# A nanobody against an AbrB/MazE/SpoVT family DNA-binding domain

The target is an AbrB/MazE/SpoVT family DNA-binding domain-containing protein from Methanosarcinales.

Target sequence: MVDNEVKDFINREDRDFRVCTSCSGPVLVPLDMARAKPSDIEIKVGDNTLFVSIVMARYTRRIHKSMLDQYMWLLENGQGCELD

Starting nanobody, numbered sequentially along the chain: QVQLQESGGGLVQAGGSLTLSCAVSGLISSIKVMGWFRQAPGKEREFVAAIRWSRGNTYYTDSVKGRFTISRDNAKNTVFLQMNSLKPEDTAVYYCAASRYNIGNLYRVPDEYNYWGQGTQVTVSS

This is the structural model for those sequences.
């Protein structure tokens, strides 16, 4: 399940995104920040694809707005650790 | 697997026009973006134009805006580059490329493209 705020964001950006883990928890990022992996789960959002890392899929079935909020934090403060 | 084959290159006088074609075959449903790149001798491969497969949005490098048009033929799985008002500076090998991902404004970045054609030579004489 994907929160409407996340769907709306992906549709406005009009590009593919990935949910993965960071040192501060789960985060929604564009593919240039974390490349899609063959093991990822694929969710259609309009004309775009949301990739979900298998690690994240083990812990949650809901793609929460907080993962988008974490992305906005990274944009403001810089990427300080690796994304997985 | 996706295969790309360019055609339509050749020798043309400055001010002339040329149309490049890129035939797409294989797993066509996986393609999200198509692009054209070019490489002159001794230079890096550079972005020319891109088109989003489903919606048809187009993007161009500044030096070709107003002269080049990228388009697709939905019925024939073919992407075109119409080149008008050609200049000697446009001389290069032109490559067709495809991406499996909607990559936003990274359409200009060659590493974002998963599949490449072998290229077609365009030579513009003065």
């Amino acid at each position: 399940m994907v929160d409407n705020e996340v769907k709306d964001f992906i549709n406005r950006e009009d590009r593919d995104f990935r949910v993965c883990t960071s040192c501060s928890g789960p985060v929604l990022v564009p593919l240039d920040m974390a490349r899609a992996k063959p093991s990822d789960i694929e969710i259609k959002v309009g004309d775009n694809t949301l990739f979900v890392s298998i690690v994240m899929a083990r812990y949650t079935r809901r793609i929460h707005k907080s993962m988008l909020d974490q992305y906005m934090w990274l944009l403001e403060n810089g990427q300080g650790c690796e994304l997985d | 697997q996706v295969q790309l084959q360019e055609s339509g290159g050749g020798l043309v006088q400055a001010g002339g026009s040329l149309t490049l074609s890129c035939a797409v075959s294989g797993l066509i449903s996986s393609i999200k973006v198509m692009g054209w790149f070019r490489q002159a001798p001794g230079k890096e491969r550079e972005f020319v134009a891109a088109i989003r497969w489903s919606r048809g949005n187009t993007y161009y490098t500044d030096s070709v805006k107003g002269r080049f048009t990228i388009s697709r033929d939905n019925a024939k799985n073919t992407v075109f580059l119409q080149m008008n008002s050609l200049k000697p500076e446009d001389t290069a090998v032109y490559y067709c490329a495809a991406s499996r991902y909607n990559i936003g404004n990274l359409y200009r970045v060659p590493d974002e493209y998963n599949y490449w054609g072998q290229g077609t030579q365009v030579t513009v004489s003065s």

All structures and outcomes here are computed predictions, and none has been confirmed by experiment.

## CDR3 and the surface around target L31

What happens when the binder's CDR3 takes R100->Y and L106->N together? The pair is predicted to be damaging, and the starting design remains the reference. R100 has no stable partner, while L106 rests against target D32. The mutant cannot be placed reliably on the target, so neither substitution can be singled out.

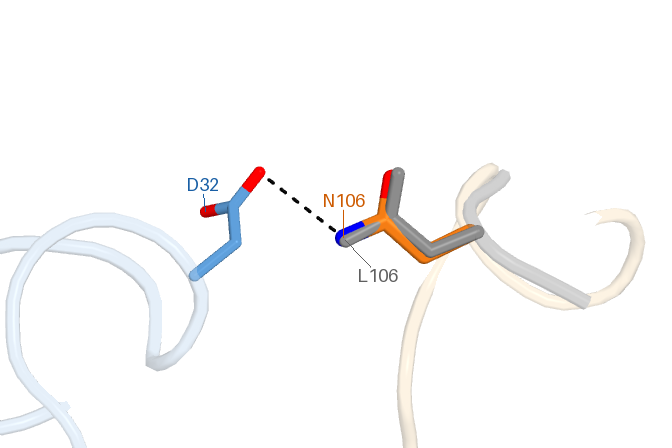
Binder L106->N near target D32, with the old side chain gray, the new one orange and target residues blue. The close-ups each come from a single predicted structure, whose polar contacts are dashed; only those that persist from model to model count as bonds in the text.

Does a larger ring, Y101->W, suit CDR3? The modelled interface deteriorates. Y101 lies against target L31 and F51, a hydrophobic surface well suited to an aromatic ring. With tryptophan the binding geometry becomes uncertain, perhaps because the double ring fits that space poorly.

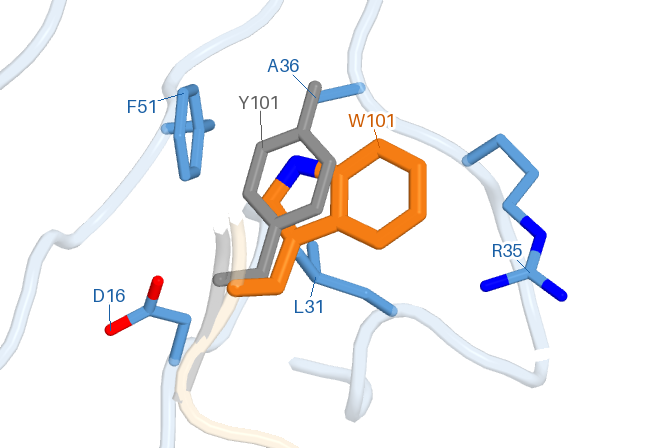
Binder Y101->W with target D16, L31, R35, A36 and F51.

What about I31->V in CDR1 with I103->Y in CDR3? The modelled interface improves greatly, and this mutant becomes the reference. Binder position 31 makes no lasting contact either way. I103 only grazes target R15, whereas Y103 settles against target L31, plausibly extending the hydrophobic patch, although the two substitutions are not separated.

Elsewhere, binder K32 gains a salt bridge to target D16 and a hydrogen bond to T49, and binder S54 meets target D47. Binder R52 and N102 each give up a hydrogen bond to the target backbone, and L106 leaves target D32.

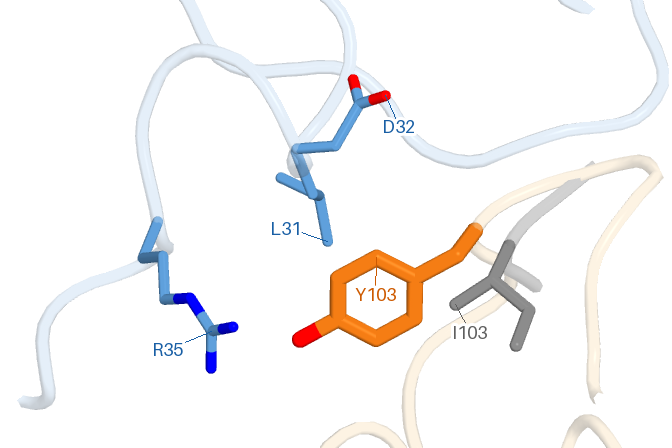
Binder I103->Y with target L31, D32 and R35.

## CDR2, CDR3 and the target's aspartates

How does the binder respond to I28->V in CDR1 and R55->S in CDR2? The combination is predicted to be damaging. Neither residue at 28 holds a target contact. R55, however, forms salt bridges with target D14 and D47, and the short, neutral serine keeps neither, which is the likely cost.

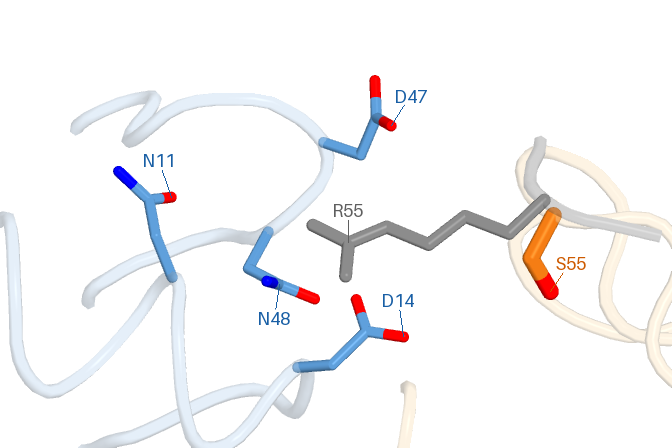
Binder R55->S with target N11, D14, D47 and N48.

And S54->T in CDR2 with N102->P in CDR3? The modelled interface deteriorates sharply, leaving no dependable arrangement. S54 touches target D47. N102 lies against target R15 and hydrogen-bonds to D14, D16 and N48, partly through its own backbone. Proline has neither a backbone NH nor a polar side chain, making it the stronger suspect.

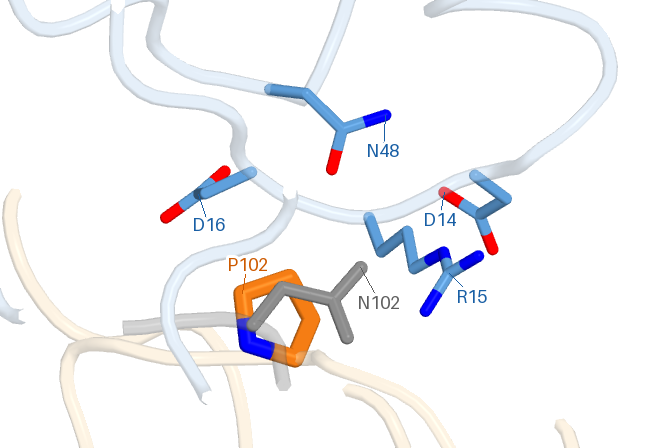
Binder N102->P, overlaid on the earlier design's pose, with target D14, R15, D16 and N48.

What follows from S54->Q with Y101->R? This is predicted to be highly damaging, and the mutant finds no convincing position. Arginine puts a charge where the binder's ring meets target L31, A36 and F51, while glutamine adds bulk beside target D47. Either could be responsible.

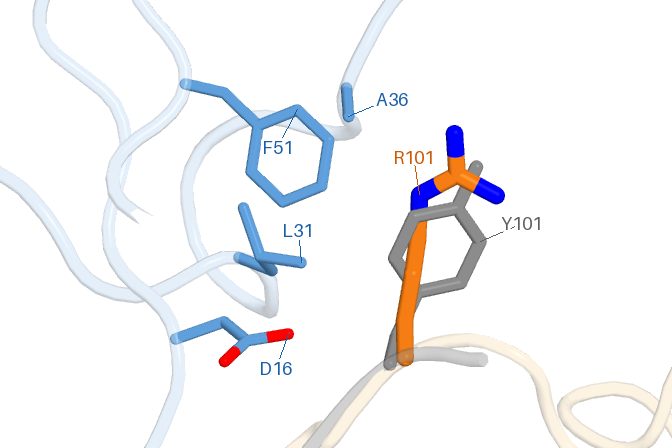
Binder Y101->R with target D16, L31, A36 and F51.

How does S54->A fare alone? It is predicted to be advantageous and is carried into the reference. Alanine keeps the contact with target D47, and binder N102 gains another hydrogen bond to target D14. The serine hydroxyl appears dispensable, and removing it may let the neighbouring loops settle better.

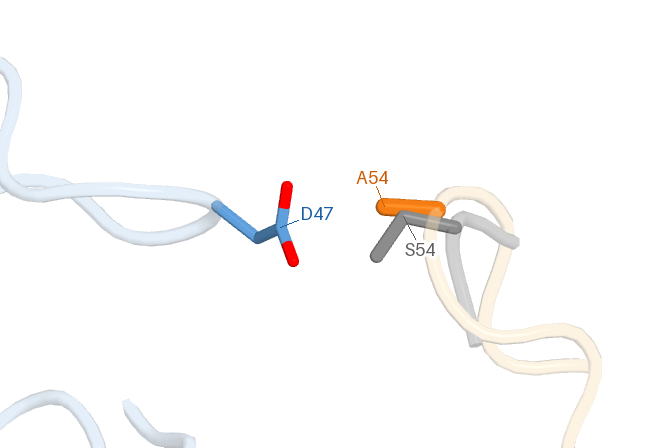
Binder S54->A beside target D47.

What if R55->H accompanies N102->L? The modelled interface deteriorates severely, and its geometry is left in doubt. Histidine is shorter than arginine and mostly uncharged, a poor replacement between target D14 and D47. Leucine resembles asparagine in size but cannot make its side-chain hydrogen bonds. Both losses may contribute.

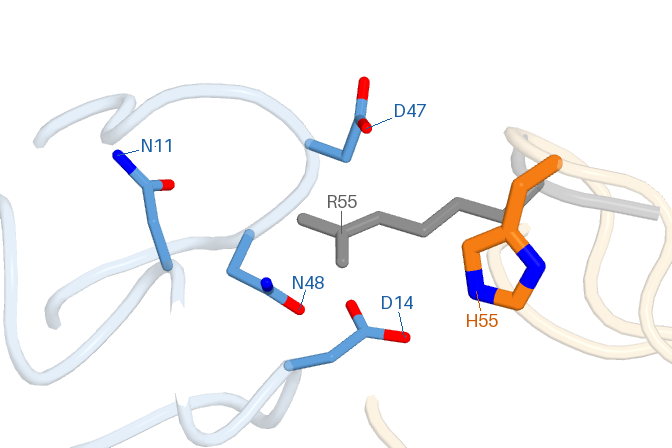
Binder R55->H, overlaid on the earlier design's pose, with target N11, D14, D47 and N48.

Suppose R55->H is paired with Y103->F instead? A large deterioration is again predicted. H55 hardly reaches target D14 and D47, and both salt bridges disappear. F103 keeps target L31 but loses tyrosine's contact with R35, and binder N102 drops a hydrogen bond to target D14. Contacts gained from binder L106 to target D32 and from binder E112 to target R35 do not compensate. The lost salt bridges probably matter, but the missing hydroxyl may too.

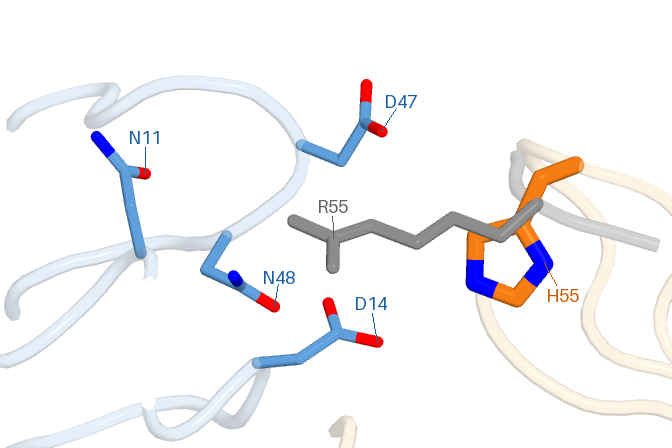
Binder R55->H with target N11, D14, D47 and N48.

## CDR1 and the base of CDR3

What do I28->V and S99->L do together? They are predicted to be advantageous, and both join the reference. Neither position holds a steady target contact before or after. Yet binder N105 gains a hydrogen bond to target D32, and binder E112 a salt bridge to target R35. An indirect effect on loop shape is plausible, but the contacts do not show which substitution produces it.

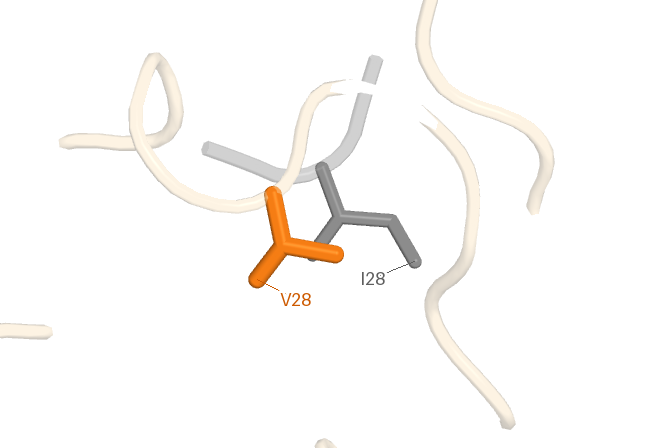
Binder I28->V, with no target residue close enough to be drawn.

## Side chains facing target D14, D16 and L31

Can two serines, R55->S and Y103->S, serve here? The prediction is that they are very damaging, with no trustworthy placement of the binder. In the reference, R55 hydrogen-bonds to target N11 as well as bridging D14 and D47, and Y103 covers target L31 and R35. Serine is probably too short for either job.

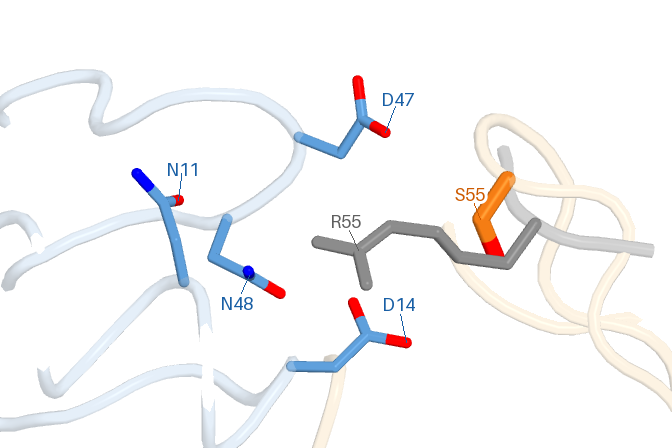
Binder R55->S with target N11, D14, D47 and N48.

What does K32->Y do in CDR1? The modelled interface deteriorates greatly, and no clear binding mode survives. Binder K32 forms a salt bridge with target D16, lies along N48 and hydrogen-bonds to T49. This single substitution suggests that the polar site needs a flexible, positive side chain more than a neutral ring.

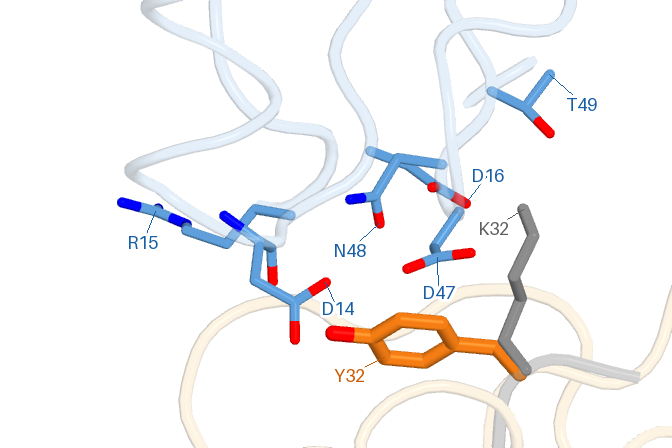
Binder K32->Y, overlaid on the earlier design's pose, with target D14, R15, D16, D47, N48 and T49.

What about Y101->Q beside N102->I? The pair is predicted to be strongly damaging, and the complex becomes ill-defined. A polar amide replaces the ring facing target L31, A36 and F51, while a hydrophobic side chain replaces the amide bonded to target D14 and N48. Each seems mismatched to its surroundings, though their shares are unknown.

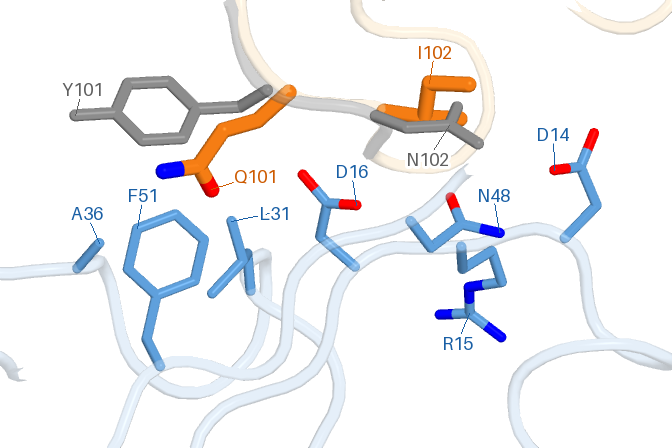
Binder N102->I and Y101->Q, overlaid on the earlier design's pose, with target D14, R15, D16, L31, A36, N48 and F51.

How much does Y101->G change by itself? The modelled interface deteriorates drastically, with no reliable docking. Glycine offers nothing to target L31, A36 and F51, and may also loosen CDR3. Taken with the tryptophan result, this suggests that the site favors a ring of about tyrosine's size.

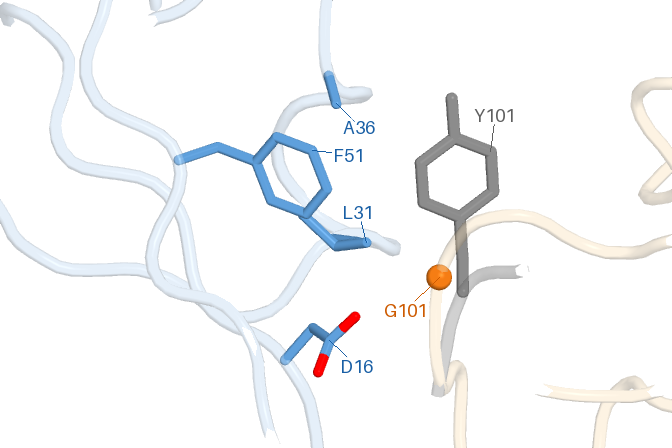
Binder Y101->G with target D16, L31, A36 and F51.

And R55->S combined with Y103->G? This is predicted to be severely damaging, and the binder's position is unresolved. The substitutions remove the charge that pairs with target D14 and D47 and the ring that meets L31 and R35. As with the two serines, stripping both sites probably leaves too little to hold the binder.

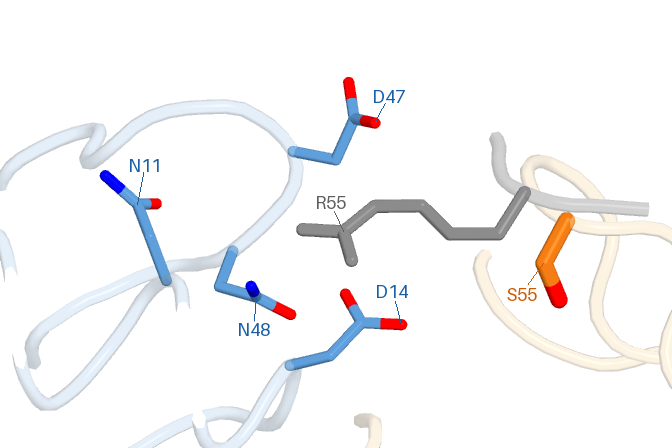
Binder R55->S with target N11, D14, D47 and N48.

What does A54->K do next to target D47? The modelled interface deteriorates substantially. Lysine still touches D47 but gains no salt bridge. Meanwhile binder R52 loses its hydrogen bonds to target N48 and the D47 backbone, and binder K32 loses contact with N48. The long side chain seems to disturb its neighbours, so a nearby acid does not guarantee a benefit from added positive charge.

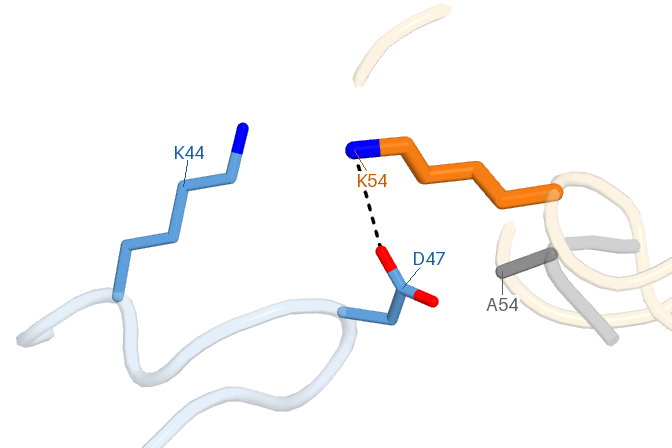
Binder A54->K with target K44 and D47.

## The interface as a whole

The best design carries I28->V, I31->V, S54->A, S99->L and I103->Y. Its interface is confidently modelled and is predicted to be far better than that of the start.

Its sequence: QVQLQESGGGLVQAGGSLTLSCAVSGLVSSVKVMGWFRQAPGKEREFVAAIRWARGNTYYTDSVKGRFTISRDNAKNTVFLQMNSLKPEDTAVYYCAALRYNYGNLYRVPDEYNYWGQGTQVTVSS

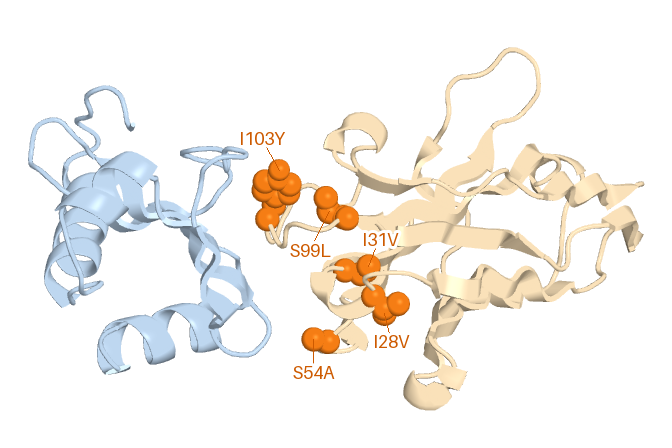
The whole final complex, with the target pale blue, the binder pale orange and side chains that differ from the start as orange spheres.

The predictions favor long, positive binder side chains facing the target's aspartates: K32 at D16, R52 at D14, and R55 between D14 and D47. Among them they favor a small residue at binder 54, and an asparagine at 102 that hydrogen-bonds to target D14, D16 and N48.

On the hydrophobic surface they favor two binder tyrosines, Y101 against target L31, A36 and F51, and Y103 against L31 and R35. Further polar links join binder R100, N105 and E112 to target E42, D32 and R35 respectively, though none is tested alone.

The clearest things to avoid in the binder are tyrosine at 32, lysine at 54, and tryptophan or glycine at 101. Replacing R55 or N102, or shrinking Y103, is also disfavored in every mutant modelled, although that evidence comes only from paired substitutions.